# Minibinder variants against a bacterial FeoA-like domain

A tryptophan on a helix was the most distinctive residue of the site studied on the target, a bacterial ferrous iron transporter FeoA-like domain-containing protein. The site also took in neighboring strands and loops, mixing hydrophobic and charged side chains.

Target sequence: MSEPLPSSLAVAPAGLALTVEQVSAPQHSPEWAGWLADLGFLPGEAVRVLRRGAQRTGNLVVRVGQSTFALRHAEAECIAVTPRHV

Starting sequence of the 91-residue minibinder: SYEEDAERVAEGLVEIYKREIGKDKSDEEILKEAKEATRKVFPNHPELIEHFASTFLWLFKRAKREGGMSVAKVLKILSEHYKIYVDVVFR

Co-folded model of the target and the binder:
């Protein structure tokens, strides 16, 4: 059974090459957009999930550009993604 | 615990940030200091050492480009990132 394409980094399979499409912060944490941009999550950047943590946390380690960061599920949900070809 | 150790690394790297942010050291020198500080807490974890130090270097360079970043903000970013990382890796 094929997997649907992920809409956000929070649900992306590990290893899948993606491009950041857009970053949007939740209403109660608007500063997250600035923090994520500071880490390099900008439209057009290459991004990939390297590891997923346990079940209930949804924590993950991701690569963006040439850097690696750990994100919480809620932060990764802010990062809309699209498939990357090259 | 790994979380306590991650916090200890974040605190040690904040001390490097405070000492070096106004100086003109190379990226390689800053990375080396960050690796050494991380290795003191996580001596047998080369992959972790690379990730912690690379994250610090990136943040350090960002802070330089933006004219500085408060120590509290640096500590918060490092502490949260490193604690999440060890949770993912060590659970």
């Amino acid at each position: 059974m094929s997997e649907p394409l992920p809409s956000s980094l929070a649900v992306a399979p590990a290893g899948l090459a993606l491009t950041v499409e857009q970053v949007s912060a939740p209403q109660h944490s608007p500063e997250w957009a600035g923090w994520l941009a500071d880490l390099g999550f900008l439209p057009g950047e290459a991004v990939r999930v390297l590891r997923r943590g346990a079940q209930r946390t949804g924590n993950l380690v991701v690569r963006v550009g040439q850097s690696t960061f750990a994100l919480r599920h809620a932060e990764a949900e802010c990062i809309a993604v699209t498939p990357r070809h090259v | 615990s790994y979380e306590e150790d991650a916090e200890r690394v974040a605190e040690g790297l904040v001390e490097i940030y405070k000492r070096e942010i106004g100086k003109d050291k190379s990226d390689e020198e800053i990375l080396k200091e960050a690796k050494e500080a991380t290795r003191k807490v996580f001596p047998n974890h080369p992959e972790l050492i690379e990730h912690f130090a690379s994250t610090f270097l990136w943040l350090f360079k960002r802070a330089k480009r933006e004219g500085g970043m408060s120590v509290a903000k640096v500590l918060k970013i490092l502490s949260e990132h490193y604690k999440i990382y060890v949770d993912v890796v060590f659970r």

All structures and shifts in binding came from computation, not experiment. Each trial made one or two swaps in the baseline, the best design up to that point, and was compared with it.

## Along binder helices 3 and 4

Trial 1 made the swap K73Y in binder helix 4. The starting design had no reliable placement on the target, so none of its residues, K73 included, had assignable contacts. Predicted affinity stayed about the same. The variant could not be placed reliably either, and the start remained the baseline.

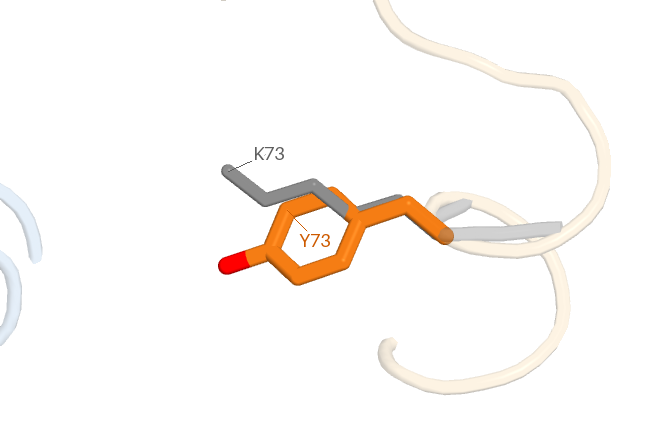
K73Y, with the old binder laid onto the new pose and no target residue near enough to draw; close-ups show the old side chain in gray, the new one in orange and target residues in blue. Dashes in these pictures mark polar contacts in a single prediction; some don't hold up in repeat predictions, and the text doesn't count them.

Trial 2 introduced R62P in helix 3, where the arginine's partners were likewise unknown. Computed binding was essentially unchanged, and the swap was dropped. The proline made no consistent contact with the target. Proline tends to disrupt helices, but any such cost may have been hidden in a binder without a settled interface.

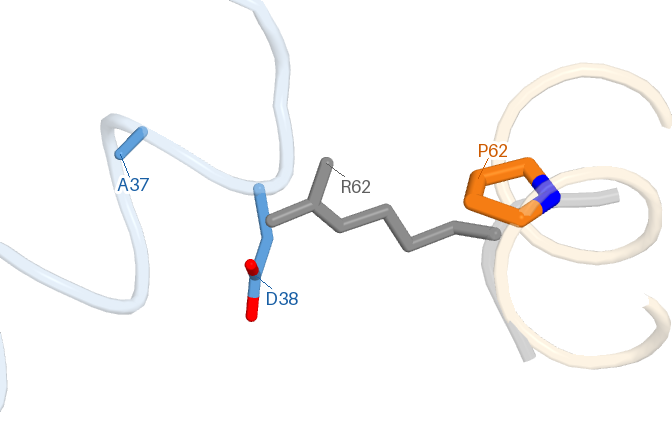
Binder swap R62P beside target A37 and D38.

In trial 3, V88Y replaced a small, branched helix 4 residue of unknown contacts with a large aromatic one. The result was a predicted loss, so valine stayed. No dependable bound arrangement emerged to explain it.

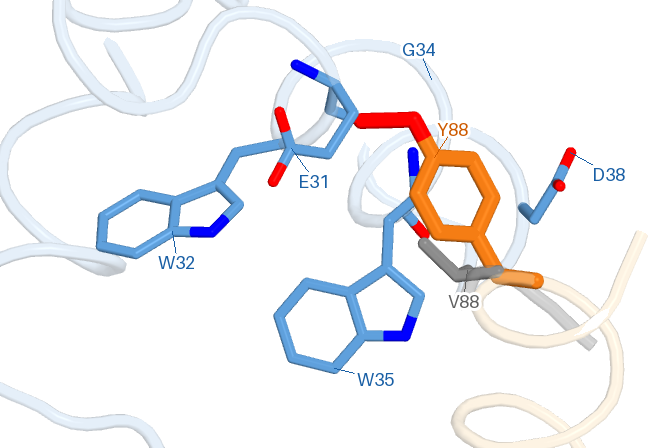
V88Y with target E31, W32, G34, W35 and D38, the old binder overlaid on the new pose.

Trial 4 put a negative charge on helix 4 with I84E, again with no defined contacts for the old residue. Predicted affinity held roughly level, and isoleucine was retained. Binder E84 formed a salt bridge with target R48, but this pairing brought no evident net benefit.

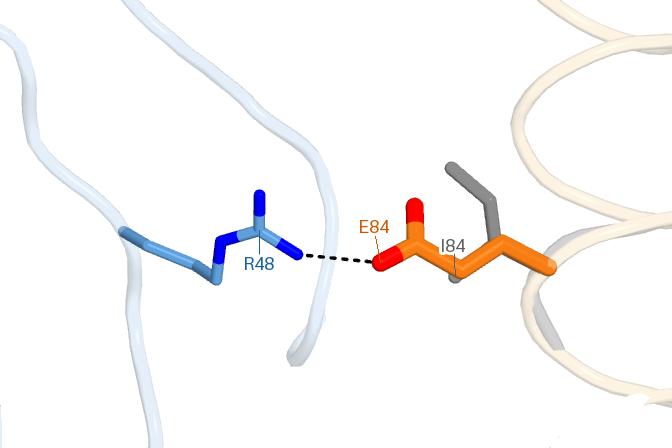
I84E with target R48, the old binder overlaid on the new pose.

Trial 5 returned to the binder's still unplaced V88 with V88W. Computed binding went down, and the baseline stood. The model remained unsure where the binder sat, although the similar result with tyrosine suggested that large rings suited this position poorly.

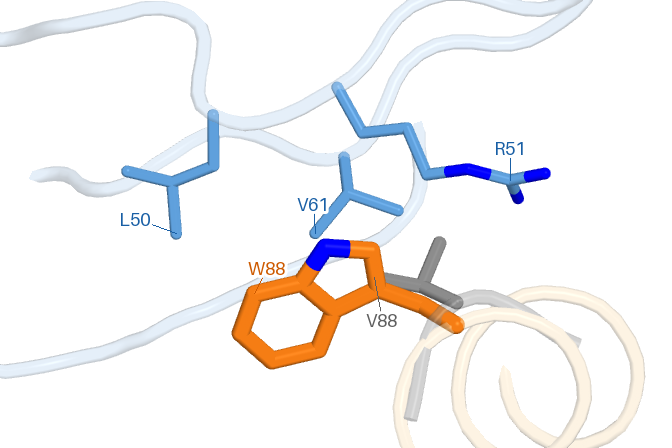
V88W with target L50, R51 and V61, the old binder overlaid on the new pose.

In trial 6, S54E exchanged a helix 3 serine of unknown contacts for glutamate. The predicted gain was large, and this variant became the baseline, with helices 3 and 4 now in a defined position against the target. E54 itself had no stable target partner, so direct contacts did not explain the gain. Glutamate favors helices more than serine does and may have steadied helix 3.

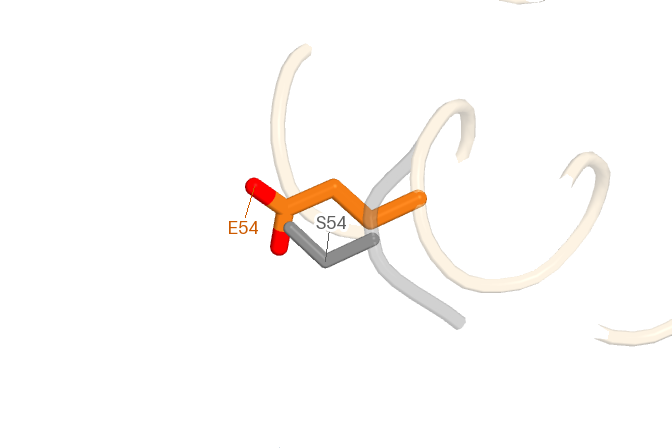
Binder swap S54E, with no target residue close enough to draw.

## The target strands and the helix bearing D38

Trial 7 tested V88L. In the new baseline, binder V88 nestled against target R51, G53, N59, L60 and V61. Predicted affinity decreased sharply, and the swap was discarded. The binder no longer had a well-defined placement. Because leucine is also hydrophobic, its longer reach and different branching were the likelier problem.

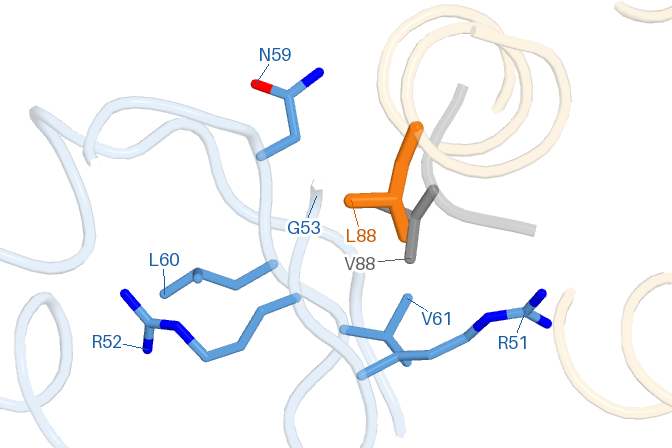
V88L among target R51, R52, G53, N59, L60 and V61.

Trial 8, V88S, offered the same patch of target strand and loop a small polar residue in place of valine. A large predicted loss followed, so V88 was kept. The bound position again became uncertain. Serine probably supplied too little nonpolar surface, whereas leucine, tyrosine and tryptophan probably fitted poorly in a space suited to valine.

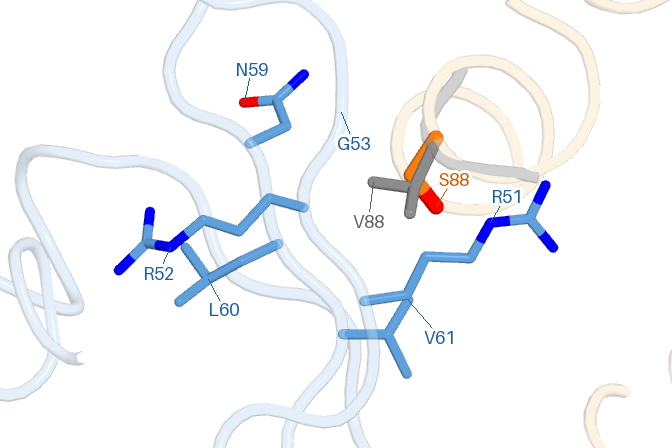
V88S overlaid on the earlier pose, with target R51, R52, G53, N59, L60 and V61.

In trial 9, R62M removed a binder arginine that lay against target D38 and formed a salt bridge with it. Computed binding went down, leaving the baseline in place. Methionine touched target W35 and D38 but could not pair with the aspartate's charge, which likely explained the loss. The earlier proline swap had been made when there was no defined bridge to lose.

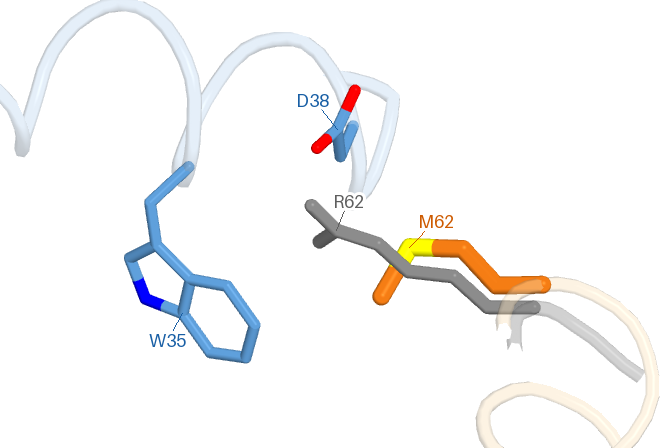
R62M beside target W35 and D38.

Trial 10 combined H51K in helix 3 with D87Q in helix 4. Binder H51 had rested on target T68, and binder D87 had hydrogen-bonded to target T57 and N59. The pair caused a large predicted loss and was not carried forward. No trustworthy complex remained. A long cation near T68 or altered hydrogen bonding at position 87 could have been responsible, but the effects were not separable.

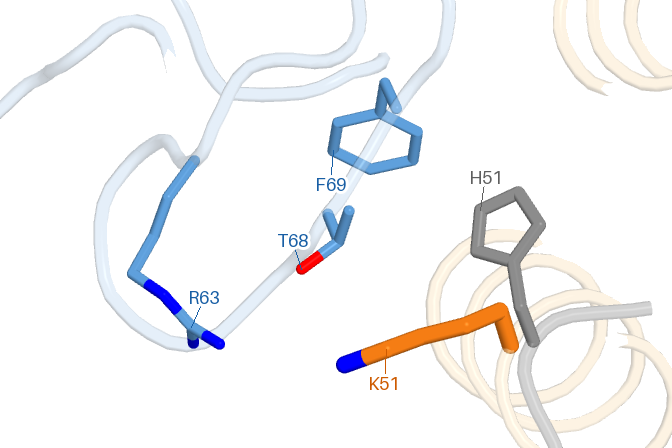
H51K with target R63, T68 and F69.

Trial 11 paired A34G with I84Q. Binder A34, in helix 2, had no regular target contact, whereas I84 lay against target N59, A70, L71 and R72. Predicted affinity decreased greatly, and neither swap was kept. The variant's contacts could not be assigned. Glycine may have loosened the fold, glutamine may have weakened nonpolar packing, or both.

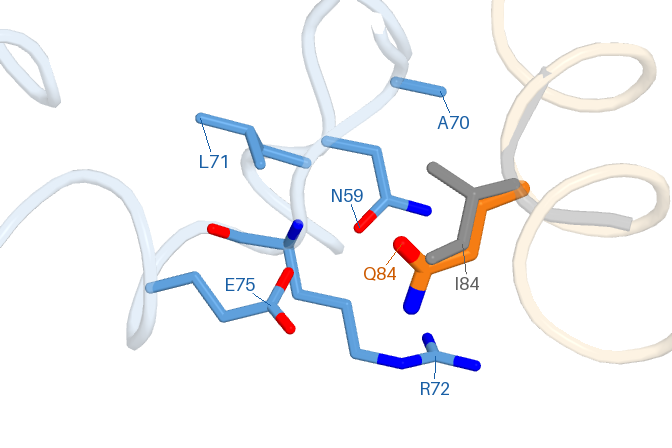
I84Q overlaid on the earlier pose, with target N59, A70, L71, R72 and E75.

In trial 12, H81Y enlarged a helix 4 ring that sat against target F69 and A70. Computed binding went down steeply, so histidine stayed. The variant lacked a settled position, possibly because tyrosine was too long for the space beside this target strand.

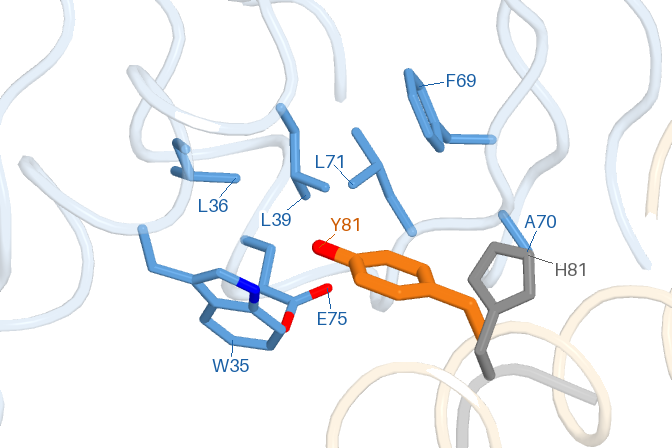
H81Y with target W35, L36, L39, F69, A70, L71 and E75.

Trial 13 made E11R and Y85V together. Binder E11, in helix 1, had no persistent target partner, while Y85 touched target V61. The outcome was a large predicted loss, and both swaps were dropped. The binder could no longer be placed with confidence. Valine may have fallen short of V61, though the charge reversal in helix 1 could also have contributed.

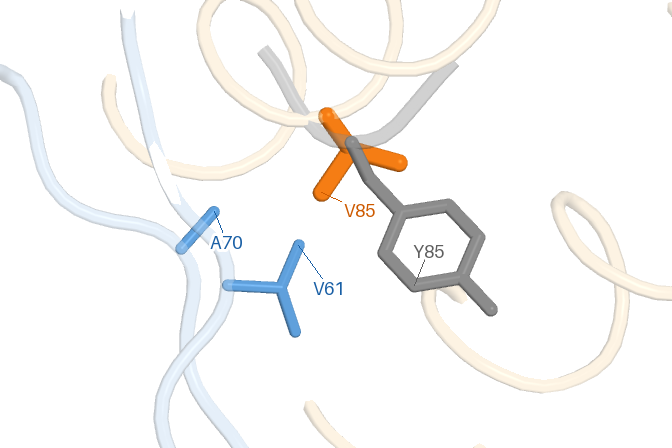
Y85V with target V61 and A70.

Trial 14, R62Q, put a neutral amide in place of the binder arginine paired with target D38. Predicted affinity decreased by a wide margin, and R62 was retained. No clear bound arrangement survived. Glutamine, like methionine, lacked the positive charge, and its smaller nonpolar surface may explain why it fared worse.

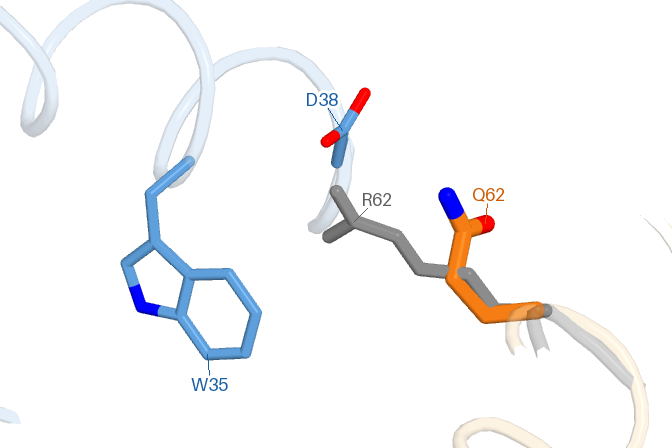
R62Q overlaid on the earlier pose, with target W35 and D38.

## Binder helix 3 at target W35 and F69

Trial 15 shrank two helix 3 side chains through H51S and W58I. Binder H51 had contacted target T68, and W58 had lain across target W35, D38, L39 and F69. Computed binding went up greatly, and the variant became the baseline, carrying both swaps along with S54E.

I58 kept the tryptophan's partners, while S51 hydrogen-bonded to the backbone of target T68. Binder E54 now hydrogen-bonded to target S67 and touched F69, and binder T55 reached target W35. Packing was lost between binder R62, I77 and H81 and target D38, W35 and F69, respectively. The smaller side chains may have let helix 3 settle more snugly, but neither swap could be credited alone.

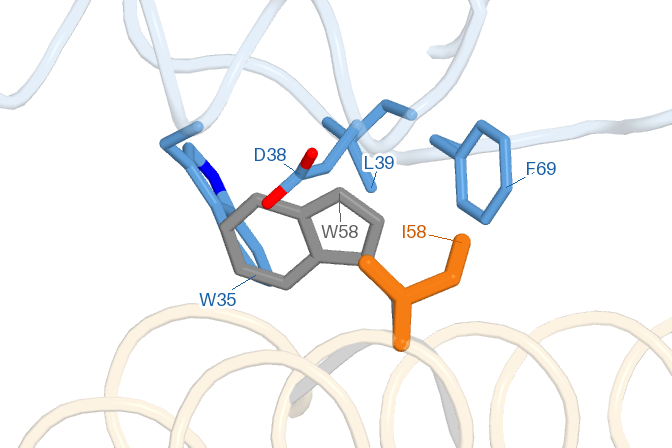
W58I with target W35, D38, L39 and F69, the old binder overlaid on the new pose.

In trial 16, T55F replaced the binder threonine that touched target W35 and F69. Predicted affinity increased, and the swap joined the baseline. F55 kept those partners and added target L39, while binder H81 regained its contact with target F69. A phenyl ring probably covered this aromatic and aliphatic patch more fully than the short, partly polar threonine.

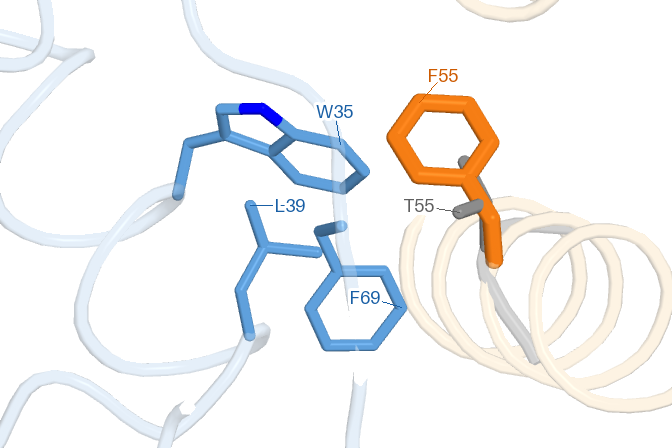
T55F against target W35, L39 and F69.

## Binder helix 4 at target V61 and A70

Trial 17, Y85F, removed the hydroxyl from the binder ring resting on target V61. There was no appreciable predicted gain or loss, and the baseline kept tyrosine. F85 contacted target V61, T68 and A70. The ring therefore seemed to matter more than its hydroxyl, and the added contacts gave no clear advantage.

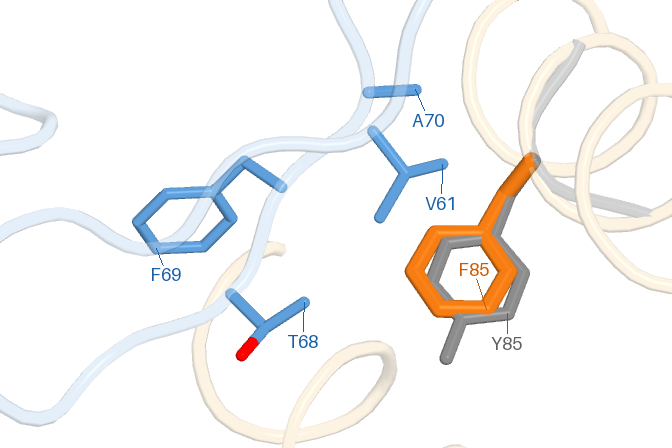
Y85F with target V61, T68, F69 and A70.

Trial 18 combined H81N and V89Y. Binder H81 had sat against target F69 and A70 and hydrogen-bonded to the A70 backbone, while V89 only grazed target R51 and V61. Computed binding remained about level, so neither swap was adopted. N81 preserved the backbone hydrogen bond, and Y89 found no lasting partner. Elsewhere, binder Y85 picked up target T68, and binder R91 picked up target G53. Compact asparagine may have filled histidine's role where tyrosine could not, although offsetting effects of the two swaps remained possible.

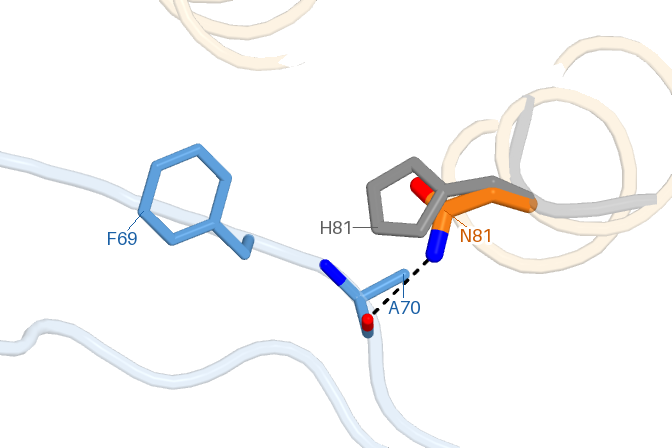
H81N with target F69 and A70.

## The interface as a whole

The best design overall came from trial 16 and carried H51S, S54E, T55F and W58I. It showed a large predicted gain over the start, and its interface was modelled with confidence.

Final sequence: SYEEDAERVAEGLVEIYKREIGKDKSDEEILKEAKEATRKVFPNHPELIESFAEFFLILFKRAKREGGMSVAKVLKILSEHYKIYVDVVFR

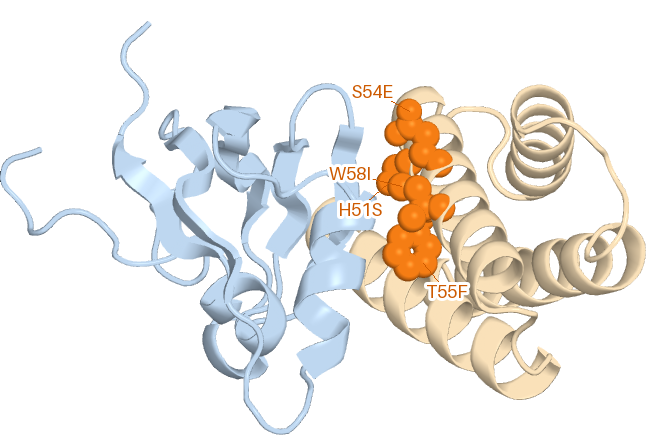
The final complex, with the target in pale blue, the binder in pale orange and side chains that differ from the start as orange spheres.

On binder helix 3, the predictions favored hydrophobic cover for target W35, L39 and F69, supplied by phenylalanine at 55 and isoleucine at 58, with L59 also touching W35. Serine at 51, tested only together with I58, and glutamate at 54 added hydrogen bonds to the target strand at T68 and S67. Position 62 was best served by arginine, which joined binder R65 in forming salt bridges to target D38.

On helix 4, the predictions favored valine at 88, fitted against target R51 to G53 and N59 to V61, with a backbone hydrogen bond to R51. They accepted either tyrosine or phenylalanine at 85 and pointed to a compact residue at 81 able to hydrogen-bond to the target A70 backbone. Binder I84 lay against target N59, A70 and R72, and binder E80 formed a salt bridge with R72, though neither contribution was isolated in a defined complex.

The predictions disfavored larger or polar replacements at binder position 88, tyrosine at 81, and removal of the charge at 62 once it was paired with target D38. Lysine at 51, glutamine at 84 and valine at 85 also warranted caution, although each accompanied a predicted loss only as half of a double swap.